The target is a biotin-requiring enzyme, or possibly a single domain of one, and the binder is a nanobody (VHH).

Target sequence: MTQVPFPALSRKDPTARGVVATWFVRDGERVEAEQVLAEVQVDKVTVEVPAPTAGVVTLLVEEGAEAAQGDVIATISRNDARPYGA

Starting nanobody: EVQLVESGGGLVQPGGSLTLSCAASGFTFRLYSMAWYRQAPGKKRELVAGITSFGYTEYADSVKGRFTISRDNAKNSVYLQMNSLRAEDTAVYYCAAQTNFTSFDEEKFDYWGQGTLVTVSS

The predicted pose of the binder on its target:
């Protein structure tokens, strides 16, 4: 299981909270490595979050929800055999 | 397949300059944060400089003011300009890449080059 963190966009203020501005994938979707999963924002900085690996993604933070830099916002399971609501 | 290929190492006198290059292939370069690490014989590998996918740079205290990291997304390359070189800069220099930047800690990097040797000697 691979964790997808909210990237550290604000080195000036590591405690600044951001938002998951947009998810481009649905919970439980199979994704490819480097597939852009989300755009996230801290202050006025917006960054794409790519999948670090291929697999089935589980979304942990709702679109528009606040998150801290470094929080796990999704996980990816490479060998998950659960195609439905697992 | 991912490749990071360092070049530009060599023998240089103290006070001299070198430019290291790292050519990347096999991944979408603009999405990755990059770093230069170095390892001298008998020493732990240490961060020299890093540059995130969004342009933030960070330097080891020992190289601040002397080294500059840069990237060229059109050429899939990262560079290290090394000025005012000292004997203690002698090391093998490694290029490294990671996707979801949280820090420049060594364990965060997924891909590593084979290194290029820099020798600073009279």
């Amino acid at each position: 299981m691979t964790q997808v963190p909210f990237p550290a966009l604000s080195r000036k203020d590591p405690t600044a909270r951001g938002v998951v501005a947009t998810w481009f994938v649905r919970d439980g979707e199979r994704v490819e490595a480097e597939q852009v999963l989300a755009e996230v924002q801290v202050d006025k900085v917006t960054v794409e979050v790519p999948a670090p690996t291929a697999g089935v993604v589980t979304l942990l933070v709702e679109e528009g929800a606040e998150a801290a830099q470094g929080d796990v916002i999704a996980t990816i399971s490479r060998n998950d055999a659960r195609p439905y609501g697992a | 397949e991912v490749q990071l290929v360092e070049s530009g190492g060599g023998l240089v006198q103290p006070g001299g300059s070198l430019t290291l290059s790292c050519a990347a292939s096999g991944f979408t370069f603009r999405l990755y944060s990059m770093a230069w690490y170095r390892q001298a014989p008998g020493k732990k590998r240490e961060l020299v400089a890093g540059i995130t996918s969004f342009g933030y740079t960070e330097y080891a205290d020992s190289v601040k003011g002397r080294f500059t990291i840069s990237r060229d997304n059109a050429k899939n390359s990262v560079y290290l300009q090394m000025n005012s070189l000292r004997a203690e800069d002698t090391a093998v220099y490694y290029c490294a890449a990671q996707t979801n930047f949280t820090s420049f800690d060594e364990e965060k990097f997924d891909y590593w080059g084979q290194g290029t040797l820099v020798t600073v000697s009279s």

Residues are numbered sequentially along each chain, without an antibody numbering scheme. The site on the target comprises strand residues V4, P5, V45, V47, E48, V49 and P50, and loop residues P7, A8, L9, R11, E34, V36, A51 and P52. Nothing here is measured experimentally: both the structures and the binding effects are computational predictions. Each mutant is made from, and compared with, the best design so far, called the parent.

Problem: Y32R replaces a tyrosine in the nanobody's CDR1 with arginine. How does the mutant fare?

Solution: It is predicted to bind far worse. The tyrosine lies against target E34 and hydrogen-bonds to it. Arginine could in principle pair with that glutamate, but the mutant cannot be placed reliably on the target, so its contacts are unknown. The starting design remains the parent.

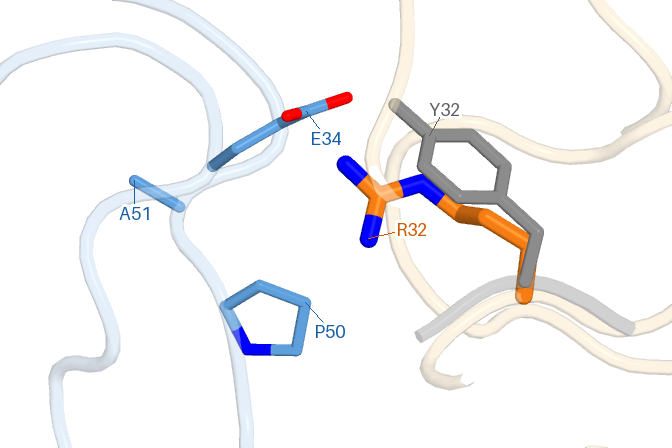
Y32R is overlaid on the parent's pose near target E34, P50 and A51, with the old side chain gray, the new one orange and target residues blue. Only one of the repeated predictions is pictured each time, with dashes for its possible hydrogen bonds; some don't hold up in repeat predictions, and the text doesn't count them.

Problem: What does T99I, in CDR3, do to binding?

Solution: Predicted affinity increases, and this mutant becomes the parent. Threonine only grazes target P50 and P52, whereas isoleucine packs against both. A larger, nonpolar side chain probably suits these proline rings better. Elsewhere, binder L31 gains contact with target E34, and the backbone of binder T102 loses a hydrogen bond to target R11.

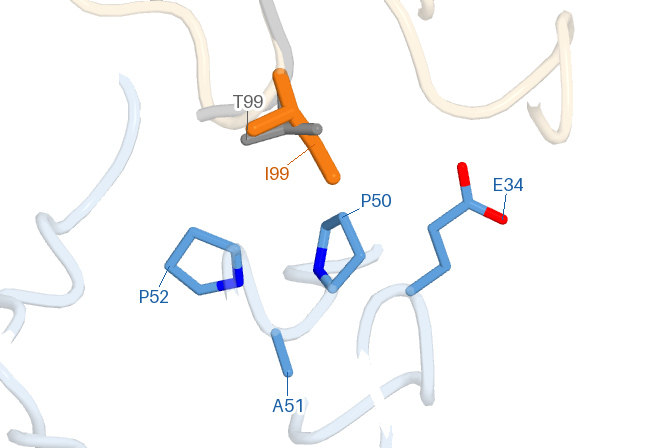
T99I is shown with target E34, P50, A51 and P52.

Problem: N100W puts tryptophan at the next CDR3 position. Does it help or hurt?

Solution: The mutation is predicted to be very harmful. Asparagine touches target P5 and P50 and hydrogen-bonds to the P50 backbone. Tryptophan keeps P5 and reaches target V4, V49 and P52, but gives up both interactions with P50. Its bulky ring may fit poorly despite touching more of the surface.

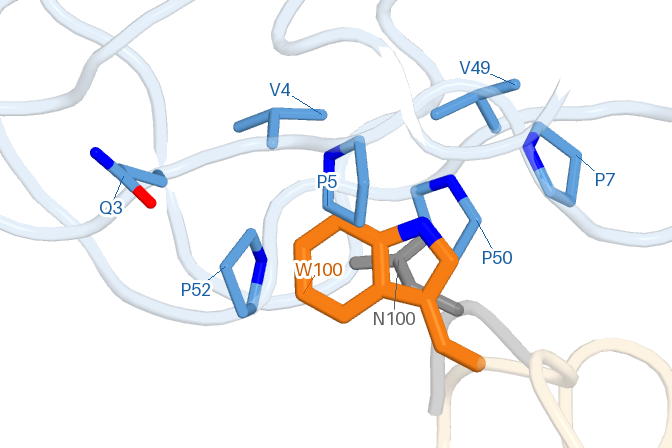
N100W is shown among target V4, P5, V49, P50 and P52.

Problem: How does tryptophan do one place earlier in CDR3, as I99W?

Solution: This mutant is expected to be a much weaker binder. The parent's isoleucine rests on target P50 and P52, and no dependable binding arrangement emerges with tryptophan. The ring may be too large for the space.

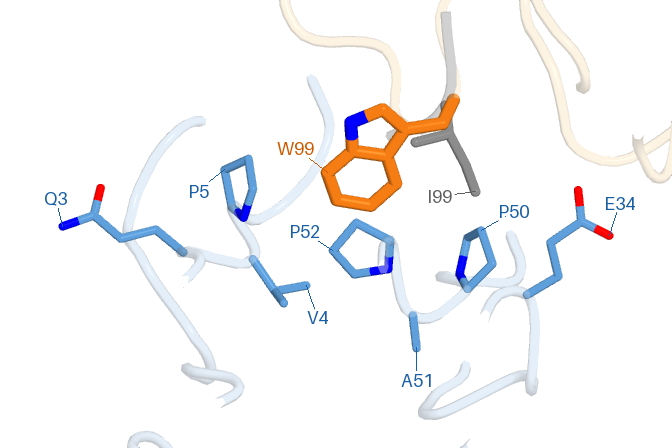
I99W appears with target P5, E34, P50 and P52.

Problem: Y56E introduces a negative charge into CDR2. What follows?

Solution: Predicted affinity decreases sharply. Tyrosine packs against target R11, which in the starting design already has a salt-bridge partner in binder E58. The mutant's placement is uncertain, but an aromatic face plausibly serves this arginine better than a second acid does.

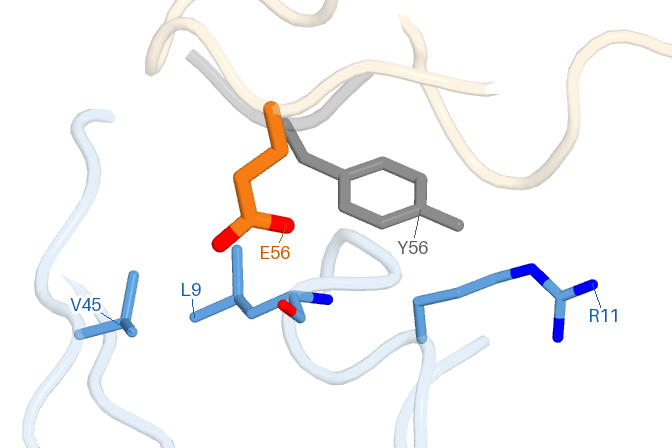
Y56E is overlaid on the parent's pose beside target L9, R11 and V45.

Problem: What is the effect of L31R in CDR1?

Solution: It is computed to be strongly unfavorable. Leucine sits against target E34 and P50. The mutant yields no trustworthy complex to inspect, but a long, charged side chain may be a poor substitute for compact nonpolar packing, even with a glutamate nearby.

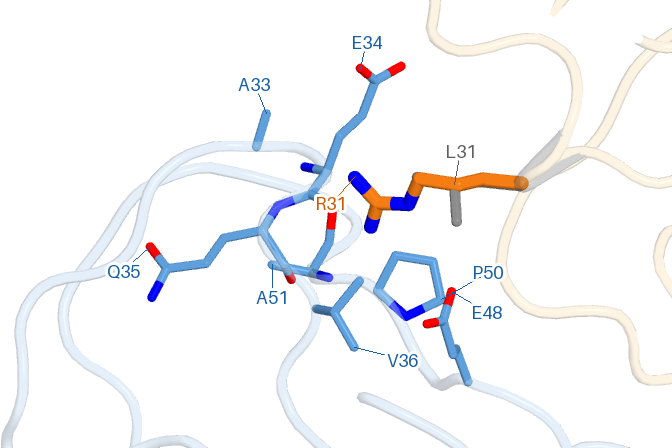
L31R is overlaid on the parent's pose near target E34, V36, E48 and P50.

Problem: F101M trades a CDR3 ring for a flexible nonpolar chain. How does it compare?

Solution: The mutant is predicted to bind worse. Both residues form a backbone-to-backbone hydrogen bond with target A8, but only phenylalanine also packs against it, which may account for the difference. Binder Y56 also shifts its contact from target R11 to S10, and binder I99 picks up target E34.

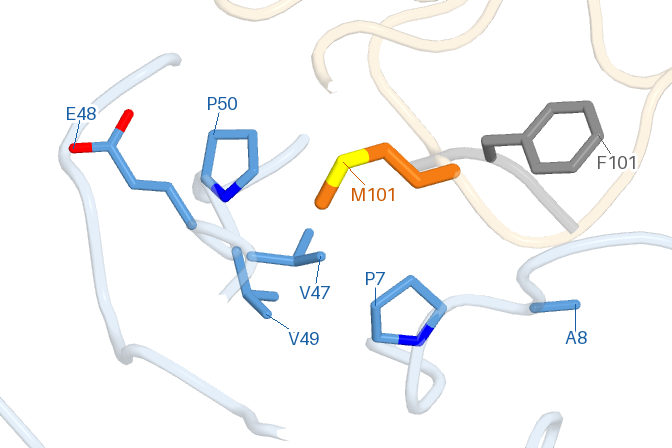
F101M is shown with target P7, A8, V47 and V49.

Problem: Y32R is now made in the parent carrying T99I. What happens in this background?

Solution: Predicted affinity decreases. Here tyrosine only brushes target E34, and arginine forms a salt bridge with it, while binder T102 regains its hydrogen bond to target R11. However, binder L31 loses its packing with target E34, as does binder N100 with target P50. The new charge pair apparently fails to repay the disturbance around it.

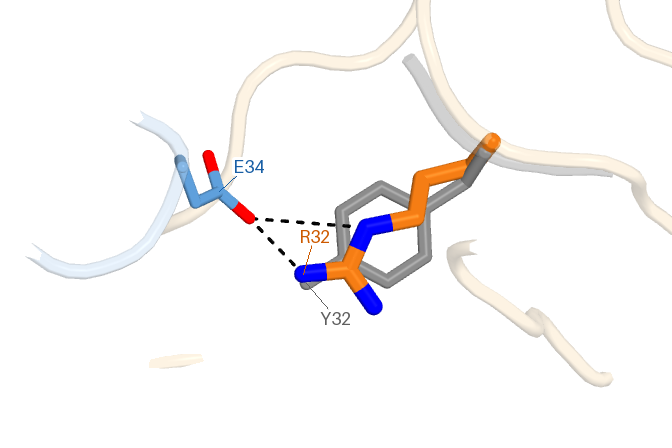
Y32R is shown beside target E34.

Problem: What comes of placing arginine in CDR3 through F101R?

Solution: A much weaker binder is expected. Phenylalanine holds target A8 through both packing and a backbone hydrogen bond, and with arginine the nanobody has no clear position on the target. A charged group probably suits this small nonpolar contact poorly.

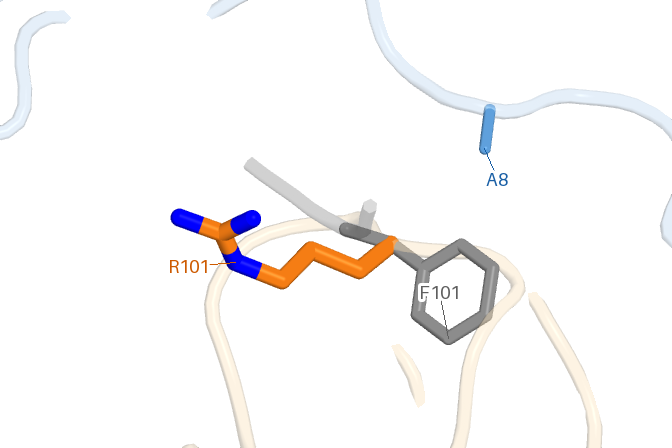
F101R is shown beside target A8.

Problem: N100I swaps a polar CDR3 residue for a branched nonpolar one. Which way does binding move?

Solution: The mutant is predicted to bind better and becomes the parent, now T99I/N100I. Isoleucine gives up the hydrogen bond to the target's P50 backbone, yet keeps the packing with P5 and P50 and adds target V4, P7 and P52. A good fit to this nonpolar patch seems to outweigh the lost bond. Comparison with N100W suggests that size and shape matter too.

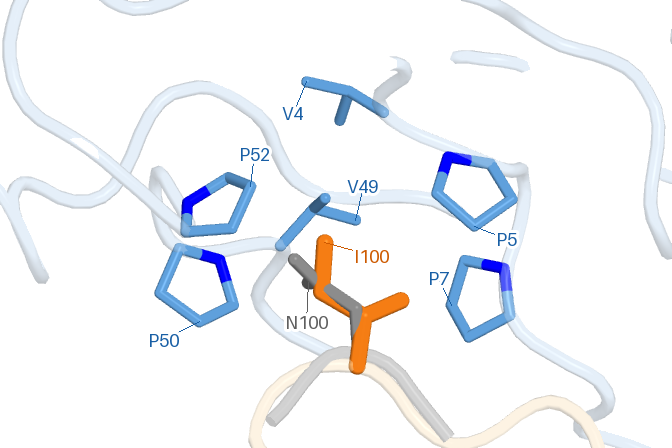
N100I is shown among target V4, P5, P7, P50 and P52.

Problem: How does F54L, in CDR2, affect the design?

Solution: It is predicted to be harmful. Phenylalanine spans target L9 and V47, while leucine reaches only V47. Leucine may fit this surface less well, although the missing contact need not be the cause.

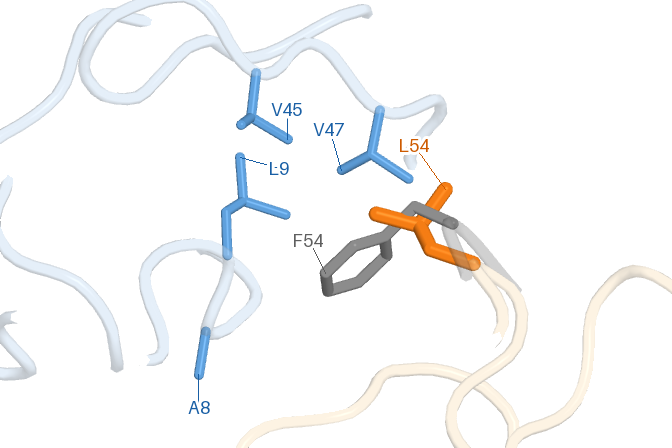
F54L appears with target A8, L9, V45 and V47.

Problem: R30L removes a positive charge from CDR1. What is the result?

Solution: The mutation is computed to be unfavorable. Arginine forms a salt bridge with target E48, whereas leucine makes no lasting contact with the target. Binder I100 gains target V49, apparently too little to offset the lost charge pair.

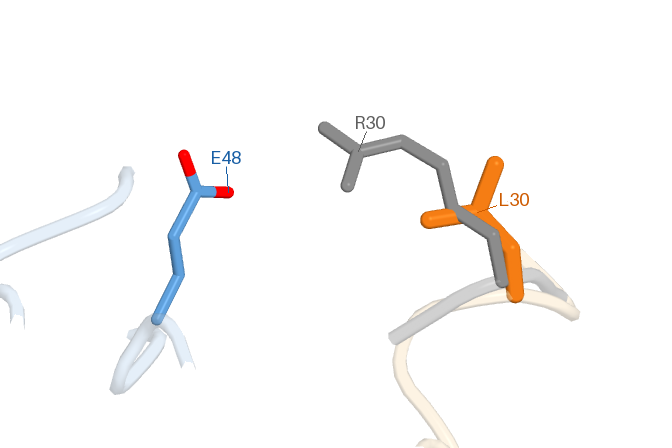
R30L is shown beside target E48.

Problem: F101W enlarges an aromatic side chain in CDR3. How does this mutant rank?

Solution: It is predicted to bind far worse. Tryptophan preserves the backbone hydrogen bond and packing with target A8, but lacks the contact that phenylalanine makes with target R11 in this parent. That difference alone hardly explains so large a drop, and the bigger ring may be awkward to accommodate.

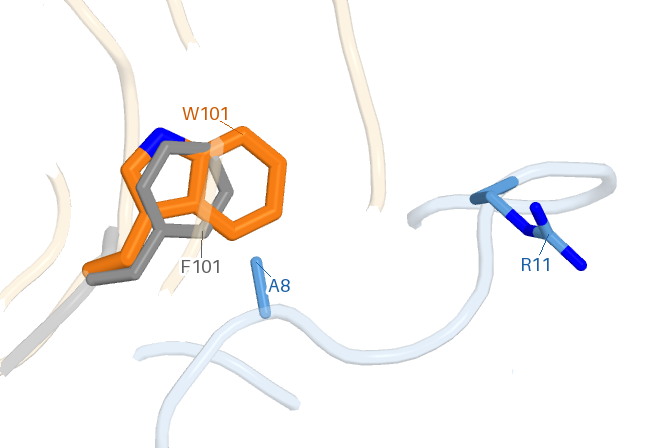
F101W is shown with target A8 and R11.

Problem: What does histidine do in CDR1, as R30H?

Solution: Predicted affinity decreases. Like leucine, histidine loses the salt bridge to target E48 and finds no stable contact in its place. It is shorter than arginine and mostly neutral, which suggests that reach and charge matter here. Binder I100 also loses target V4, and binder F101 loses target R11.

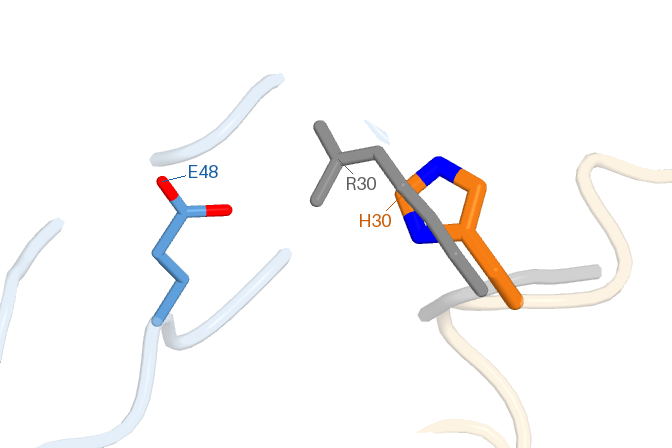
R30H is shown beside target E48.

Problem: I99V shortens a CDR3 side chain by one carbon. What effect does that have?

Solution: The mutant is expected to be a much weaker binder. Valine still touches target P50 and P52, just as isoleucine does, so the contacts do not explain the loss. With threonine, valine and tryptophan all predicted to be inferior, the position seems to demand a close match in size.

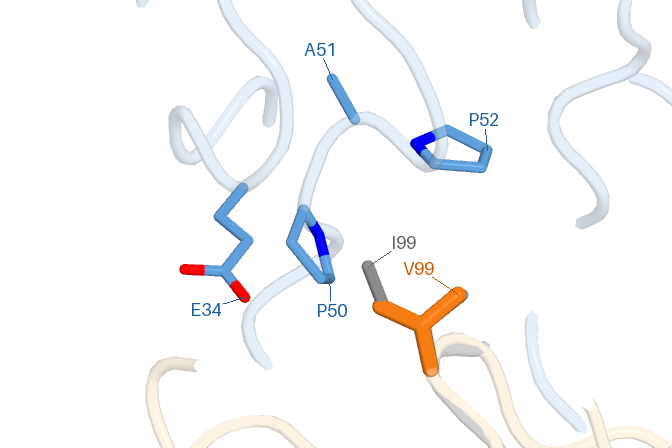
I99V appears with target E34, P50, A51 and P52.

Problem: L31Y brings another aromatic ring into CDR1. How does binding respond?

Solution: Predicted affinity falls steeply. Leucine rests on target P50, but tyrosine has no persistent partner. The nanobody shifts on the target, and binder Y32 loses its hydrogen bond to target E34. Together with L31R, this suggests there is little room here for a larger, more polar residue.

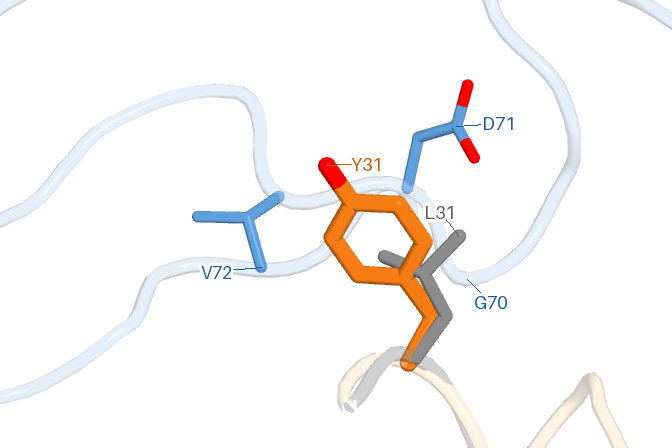
L31Y is shown with target G70, D71 and V72, with the parent overlaid on the mutant's pose.

Problem: How does the CDR2 mutant F54I compare with its parent?

Solution: Predicted affinity is about the same, and the parent is kept. Isoleucine retains target V47 and loses L9, while binder F101 loses target R11. Leucine at position 54 also loses L9 but fares worse, so that contact cannot explain the difference between them. Side-chain branching may play a part.

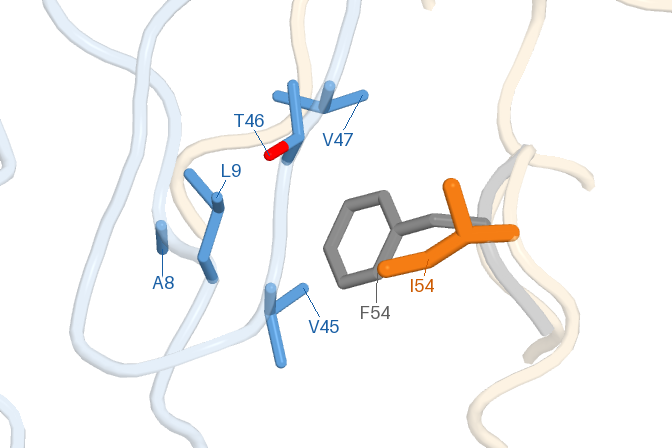
F54I appears with target A8, L9, V45 and V47.

Problem: F54Y adds a hydroxyl to the same CDR2 ring. What does it change?

Solution: The mutation is predicted to be harmless but brings no clear gain, so it is not carried forward. Tyrosine keeps target L9 and V47 and adds a hydrogen bond to the target's A8 backbone, while binder F101 loses target R11. The new bond may merely repay the cost of taking the hydroxyl out of water.

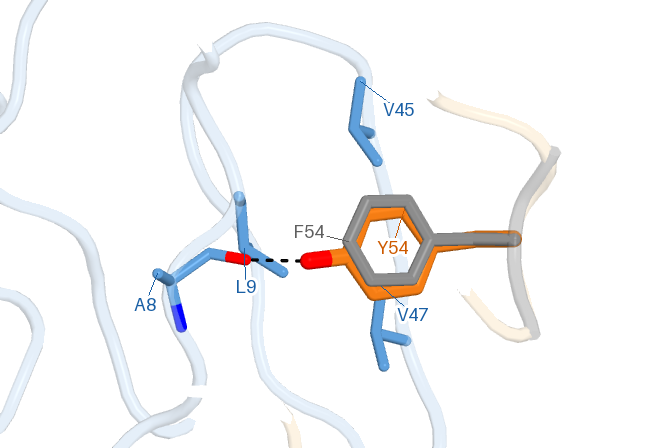
F54Y is shown with target A8, L9, V45 and V47.

Problem: T28K places a lysine in CDR1. What is the outcome?

Solution: It is predicted to be helpful, and the mutant becomes the parent. Threonine hydrogen-bonds to target E34 through both backbone and side chain. Lysine keeps the backbone bond and replaces the other with packing, and binder Y32 also gains packing against E34. A positive charge near the glutamate may contribute, although no salt bridge is seen.

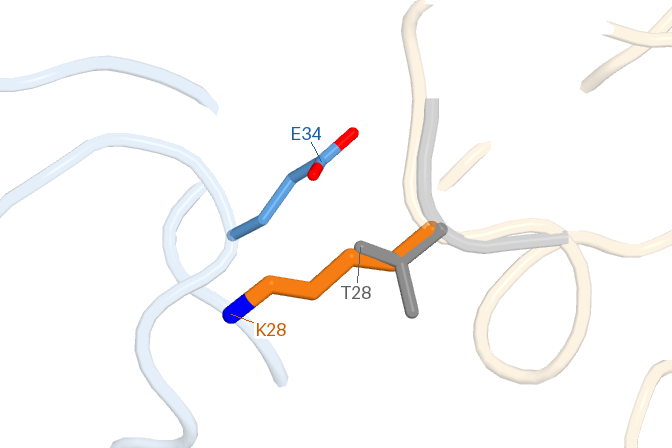
T28K is shown beside target E34.

The best design overall is T28K/T99I/N100I. It is predicted to bind far better than the starting nanobody, and its interface is modelled with confidence.

Final sequence: EVQLVESGGGLVQPGGSLTLSCAASGFKFRLYSMAWYRQAPGKKRELVAGITSFGYTEYADSVKGRFTISRDNAKNSVYLQMNSLRAEDTAVYYCAAQIIFTSFDEEKFDYWGQGTLVTVSS

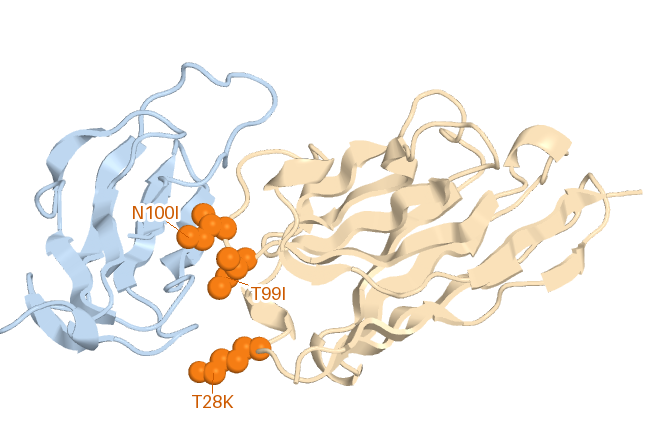
The whole final complex is shown with the target pale blue, the binder pale orange and the side chains of T28K/T99I/N100I as orange spheres.

For this target, the predictions favor medium-sized nonpolar side chains in CDR3 against the proline-rich surface. Binder I99 covers target P50 and P52, and binder I100 extends the coverage to target V4, P5 and P7. Phenylalanine is preferred at binder position 101, against target A8 and R11.

In CDR1, they favor K28, L31 and Y32 around target E34, with the leucine also on target P50, and R30 paired with target E48. In CDR2, they favor keeping Y56 against target R11, alongside the salt bridge from binder E58, which is not varied here. Binder position 54, on target V47, is more tolerant: phenylalanine, tyrosine and isoleucine do about equally well, though leucine does worse.

The predictions argue against tryptophan at binder positions 99 to 101, a smaller residue at 99, methionine at 101, tyrosine at 31 and removal of the arginine at 30. They also disfavor the charged replacements tried at 31, 32, 56 and 101, even where the target offers an opposite charge nearby.